# Mutating a nanobody against a Paenibacillus dehydrogenase domain-containing protein

The target was a dehydrogenase (DH) domain-containing protein from Paenibacillus.

Target sequence: MSIFRLESFEYGPIDSRYIQSVDVIMQNLGPKTFDALIQGFHASGLFHLSLYALQKFPEPGSTITINNILTHNIPFSLQIVTNTNTTAYTAITVYAKNNGVLVAMFSQNEFLLFDPN

Starting nanobody, numbered sequentially along the chain: QVQLQESGGGLVQPGGSLRLSCAASGLTSSIAFMGWFRQAPGKEREFVAMIEWEDDDTDYADSVKGRFTISRDNGKNTVYLQMDSLKPEDTAVYYCAAFTLIELPRGIPGVAESWGQGTQVTVSS

Structure prediction before any mutation:
Amino acid sequence: MSIFRLESFEYGPIDSRYIQSVDVIMQNLGPKTFDALIQGFHASGLFHLSLYALQKFPEPGSTITINNILTHNIPFSLQIVTNTNTTAYTAITVYAKNNGVLVAMFSQNEFLLFDPN
Amino acid sequence: QVQLQESGGGLVQPGGSLRLSCAASGLTSSIAFMGWFRQAPGKEREFVAMIEWEDDDTDYADSVKGRFTISRDNGKNTVYLQMDSLKPEDTAVYYCAAFTLIELPRGIPGVAESWGQGTQVTVSS
Repeated sequence: MSIFRLESFEYGPIDSRYIQSVDVIMQNLGPKTFDALIQGFHASGLFHLSLYALQKFPEPGSTITINNILTHNIPFSLQIVTNTNTTAYTAITVYAKNNGVLVAMFSQNEFLLFDPN
Repeated sequence: QVQLQESGGGLVQPGGSLRLSCAASGLTSSIAFMGWFRQAPGKEREFVAMIEWEDDDTDYADSVKGRFTISRDNGKNTVYLQMDSLKPEDTAVYYCAAFTLIELPRGIPGVAESWGQGTQVTVSS
């Protein structure tokens, strides 16, 4: 199990004041299907929850796109939980938008990675 | 780039066996996994078997489990598909493929695909 966490703050390195929505693209680069749970949090609690099976590469379902997760220009965290035994085959890209205009792109390198066990 | 050369196809009777080989050359040190796919006339190409390069972990399509075995030759960059108990529905062109982890622009992870030319397997009485 792998956990990828992206955090935003007002005036932070990922500045929530300029992020109204995000698009999340996940890709399974590897030879085995895995599941990905996507969670979005504000201080008030969970605002997004979705679950996807990412098919093995190169099958059509190896890439998923979740468009227009609204984050409302306030601090949010994005958490992605996978049930794979390696992170080498997981690609995550996040496009941050404000009023439909792209303002930033984040790769998995901007996520904190940890195993909760 | 990785270059692939398949061999070992042919005509065989039902219940027979064939062994396919796929030799990889070029930039083989970056291969993450290799596999076999097949395409029968008028059908879509389908997954058959795969082997992970580092740990030799394998997976198979349900239709071939217990009959086909994928393996690799340590040190020669060659992958094999042993096909036993062949059936007429196994008739297809068999393709070898290699998959290499790469870095795309802006540091995005990606996969490069290399495909062989294919080898015909025909199972007929």

All structures here were computer models, and the binding outcomes were predictions drawn from them, not measurements.

## Design 1: G110S

G110S improved predicted binding relative to the starting nanobody. In CDR3, glycine and serine alike only grazed target L29, but nearby the backbone of binder R106 gained a hydrogen bond to target S107. Serine is less flexible than glycine, so it may have helped indirectly by steadying the loop. This design became the running best.

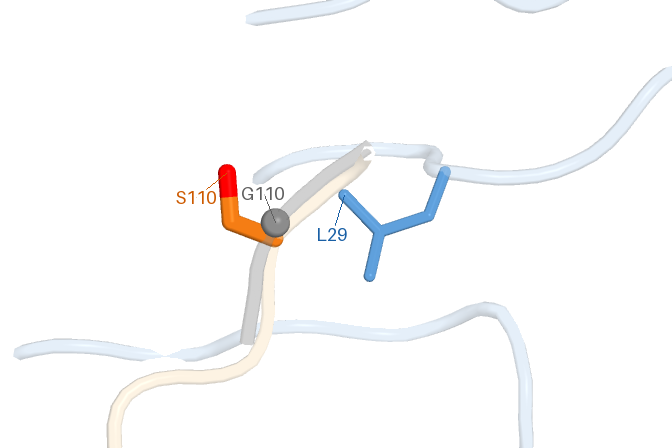
G110S beside target L29, with the old side chain in gray, the new one in orange and target residues in blue. Only one of the repeated predictions is pictured each time, with dashes for its possible hydrogen bonds; the discussion ignores those that don't recur across predictions.

## Design 2: F99L

With F99L, the complex was likely far looser than with the running best. Binder F99, in CDR3, had rested against target F57, whereas the leucine variant could not be placed reliably on the target. Leucine is also hydrophobic but lacks a broad, flat ring, which this contact may require. F99 was kept.

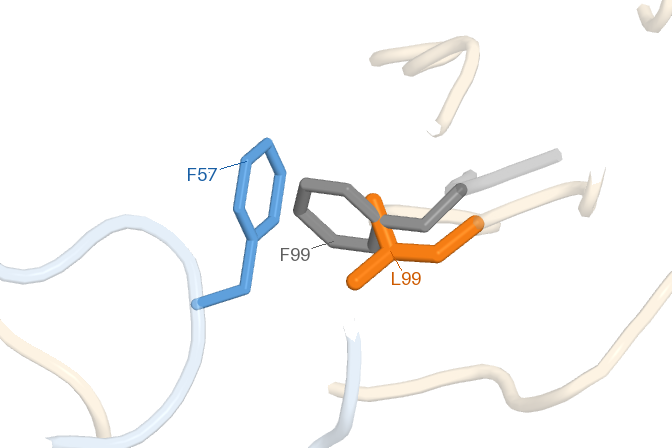
F99L near target F57.

## Design 3: F33Y

Introducing F33Y increased the binder's predicted affinity. The CDR1 phenylalanine had lain against target L29, G30, P31 and Y89. Tyrosine preserved those contacts and added a hydrogen bond to the backbone of L29. Binder E52 also gained a salt bridge with target K32 and a hydrogen bond to target Y89.

The mutation probably worked because the ring already fitted and the added hydroxyl found a polar partner within reach. It joined G110S in the running best.

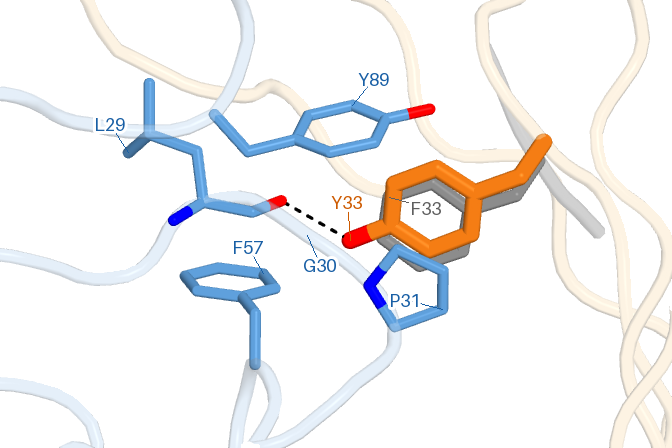
F33Y with target L29, G30, P31, F57 and Y89.

## Design 4: V111I

After V111I, the binder likely bound as before. Both side chains at this CDR3 position touched target L29 and F57. Isoleucine's extra carbon reached no new partner, suggesting that valine already covered this hydrophobic patch adequately. V111 stayed.

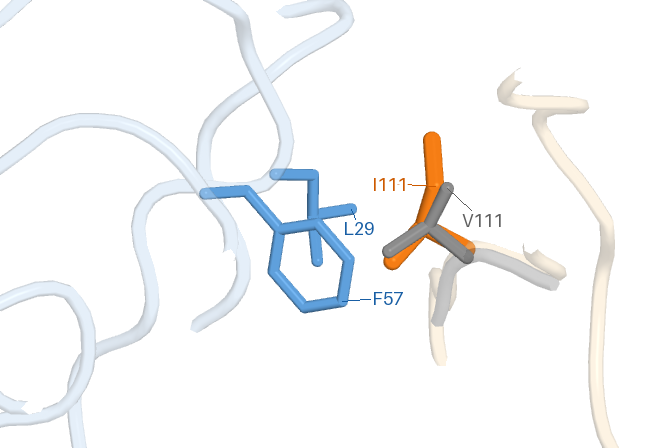
V111I beside target L29 and F57.

## Design 5: G107P

The G107P binder was predicted to fall far short of the running best. The CDR3 glycine had only brushed target S107 and N109, yet proline left the model without a trustworthy bound arrangement. Such light contacts hardly explained the loss. Proline restricts backbone angles and has no amide hydrogen to donate, so it may have disrupted the loop's shape. The mutation was dropped.

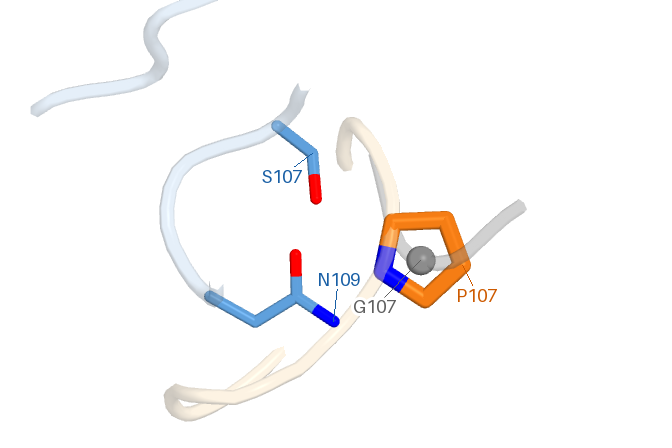
G107P near target S107 and N109.

## Design 6: S110I

Once S110I was introduced, binding was expected to weaken. Isoleucine, like serine, made only glancing contact with target L29, although binder P109 now leaned against that residue. The contacts did not explain the decline. A bulky, branched side chain may have shifted CDR3 unfavorably where the smaller serine fitted. S110 was retained.

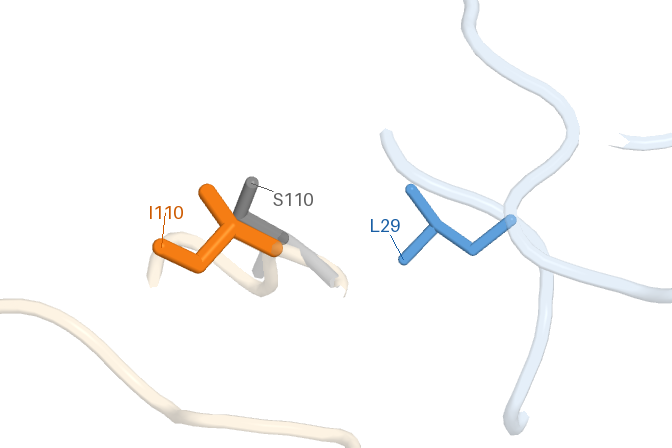
S110I beside target L29.

## Design 7: M50Y

Relative to the running best, M50Y improved predicted binding. The CDR2 methionine had touched target P31. Tyrosine kept that contact, extended to target K56 and formed a hydrogen bond with the backbone of target F57. Elsewhere, binder L101 picked up a contact with target A88.

As at binder position 33, tyrosine seemed to suit a target loop that offered both nonpolar surface for a ring and exposed backbone for a hydroxyl. The running best now carried G110S, F33Y and M50Y.

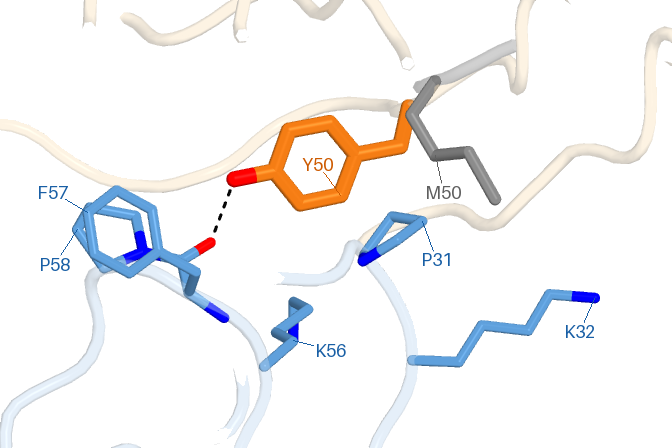
M50Y with target P31, K32, K56, F57 and P58.

## Design 8: T58V

The complex bearing T58V was likely no different in strength from the running best. This CDR2 threonine had been at the fringe of target K32, and valine made no consistent contact with the target. Exchanging a hydroxyl for a methyl apparently mattered little so far out. T58 remained.

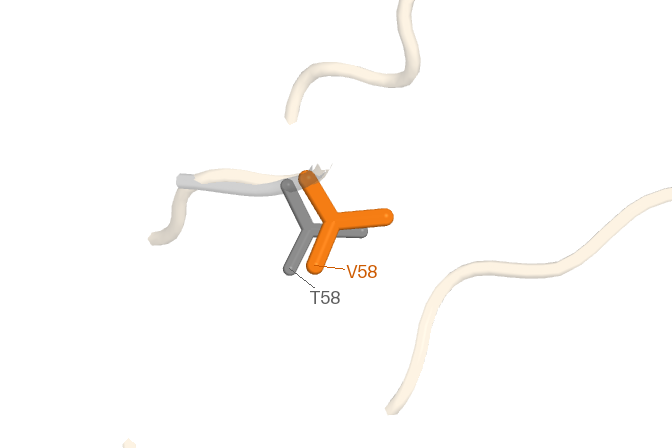
T58V, with no target residue close enough to be drawn.

## Design 9: E52W

Introducing E52W decreased predicted affinity. In the running best, this CDR2 glutamate lay against target P31 and hydrogen-bonded to target Y89. Tryptophan touched P31, K32 and Y89 but lost the hydrogen bond. Its wider reach apparently could not replace that bond, or a negative charge close to K32. E52 was kept.

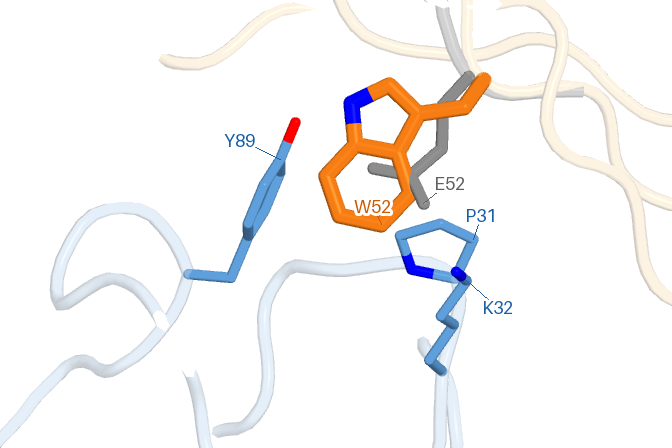
E52W with target P31, K32 and Y89.

## Design 10: P109I

After P109I, the binder likely bound far more loosely. The CDR3 proline had nestled against target A91 and Q108, but no dependable complex emerged with isoleucine. Proline may have served both as a compact contact and as a brace for the loop, roles that hydrophobicity alone would not fill. The mutation was not carried forward.

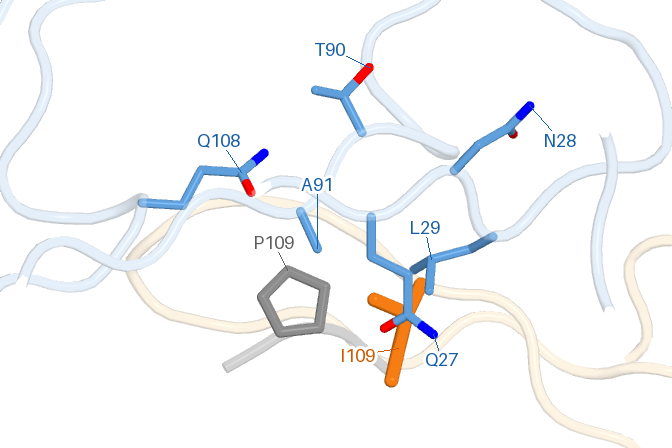
P109I laid onto the earlier design's pose, with target Q27, N28, L29, T90, A91 and Q108.

## Design 11: G107N

The G107N binder was predicted to perform like the running best. Glycine had skimmed target N109, and asparagine lightly touched both S107 and N109 on the target. There was evidently room for a side chain, but this polar one found no firm partner. G107 stayed.

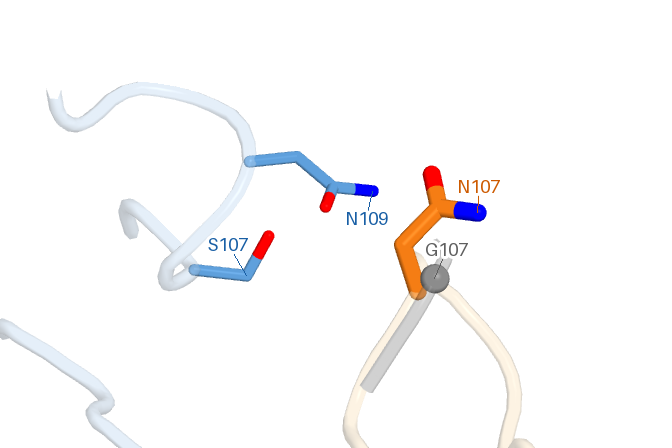
G107N beside target S107 and N109.

## Design 12: G107Y

With G107Y introduced, binding was expected to stay about the same. Tyrosine made fuller contact with target N109 than glycine had, and its backbone hydrogen-bonded to target S107. These additions brought no clear predicted gain, so G107 was again retained. Since both asparagine and tyrosine were tolerated, the trouble with proline probably lay in its backbone chemistry and not its size.

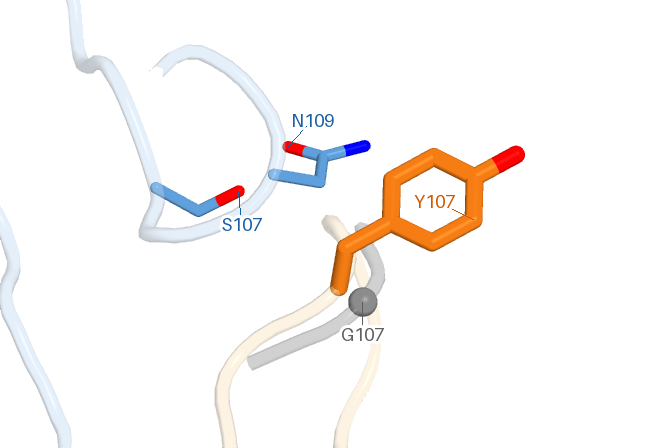
G107Y beside target S107 and N109.

## Design 13: E52R

Predicted binding deteriorated sharply with E52R. Glutamate had contacted target P31 and hydrogen-bonded to target Y89, while the arginine variant had no credible placement on the target. Arginine is longer and would bring a positive charge near target K32. Together with E52W, this suggested a preference for a smaller, acidic hydrogen-bond acceptor. E52 remained.

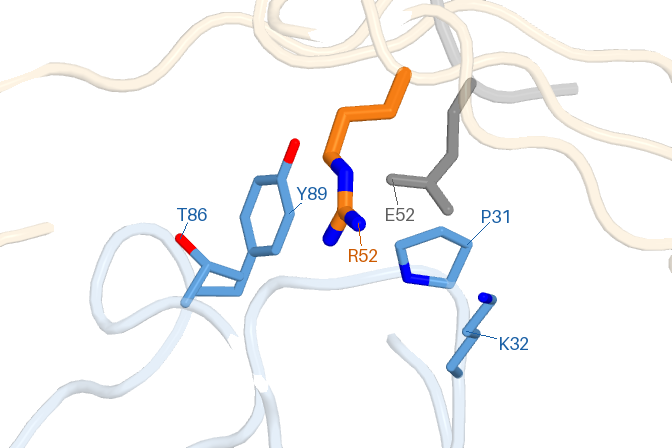
E52R with target P31, K32, T86 and Y89.

## Design 14: F99L

With F99L, now tried alongside Y33 and Y50, the complex was again likely far looser than with the running best. Phenylalanine had still been pressed against target F57, and leucine again left the binding geometry uncertain. The gains elsewhere did not compensate, strengthening the inference that this ring was an anchor. F99 was kept.

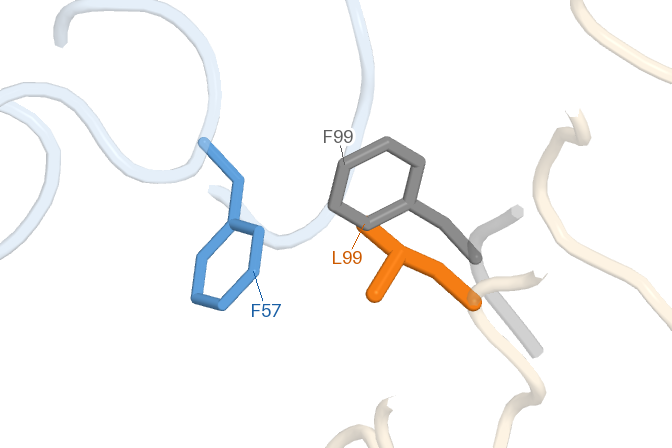
F99L near target F57.

## Design 15: L101Y

Introducing L101Y greatly decreased predicted affinity. The CDR3 leucine had fitted among target L29, A88 and Y89, but the tyrosine variant yielded no convincing complex. A longer, rigid ring with a polar tip may have been too much for this largely hydrophobic space. L101 stayed.

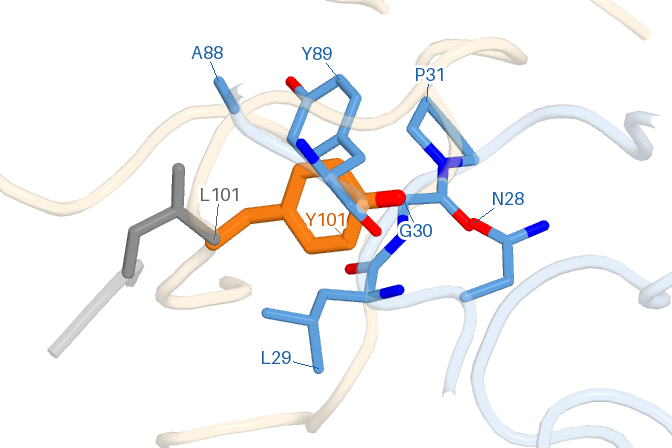
L101Y laid onto the earlier design's pose, with target N28, L29, G30, P31, A88 and Y89.

## The overall best design

Design 7, carrying F33Y, M50Y and G110S, was the best overall. It was predicted to bind far better than the starting nanobody, and its interface was modeled with confidence.

Final sequence: QVQLQESGGGLVQPGGSLRLSCAASGLTSSIAYMGWFRQAPGKEREFVAYIEWEDDDTDYADSVKGRFTISRDNGKNTVYLQMDSLKPEDTAVYYCAAFTLIELPRGIPSVAESWGQGTQVTVSS

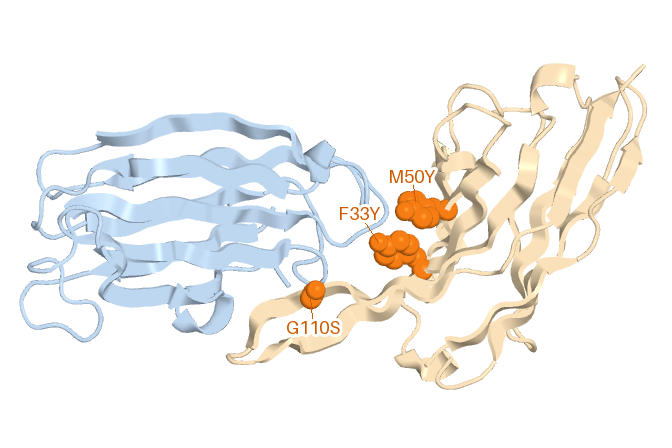
The whole final complex, with the target in pale blue, the binder in pale orange and side chains that differ from the start as orange spheres.

## What this target wants from a binder

The predictions favored tyrosines at binder positions 33 and 50, whose rings met target P31 while they hydrogen-bonded to the backbone of target L29 and F57, respectively. They also favored an aromatic F99 against target F57, an aliphatic L101 among target L29, A88 and Y89, and an acidic E52 bonded to target Y89. Along CDR3, proline was preferred at 109, against target A91 and Q108, and a small serine at 110.

Other modeled contacts were never tested by mutation. Binder framework residues F37 and F47 met target P58 and K56, and binder D57 formed a salt bridge with target K32. Binder R106 and I108 lay against target M105, with R106 also hydrogen-bonding to M105 and S107, while binder E113 touched target F57.

Binder positions 58, 107 and 111 tolerated some change without a predicted benefit. The predictions argued against leucine at 99, tyrosine at 101, tryptophan or arginine at 52, proline at 107, and isoleucine at 109 or 110. Overall, they favored preserving existing contacts while adding well-placed hydrogen bonds, and gave little reward for bulk alone.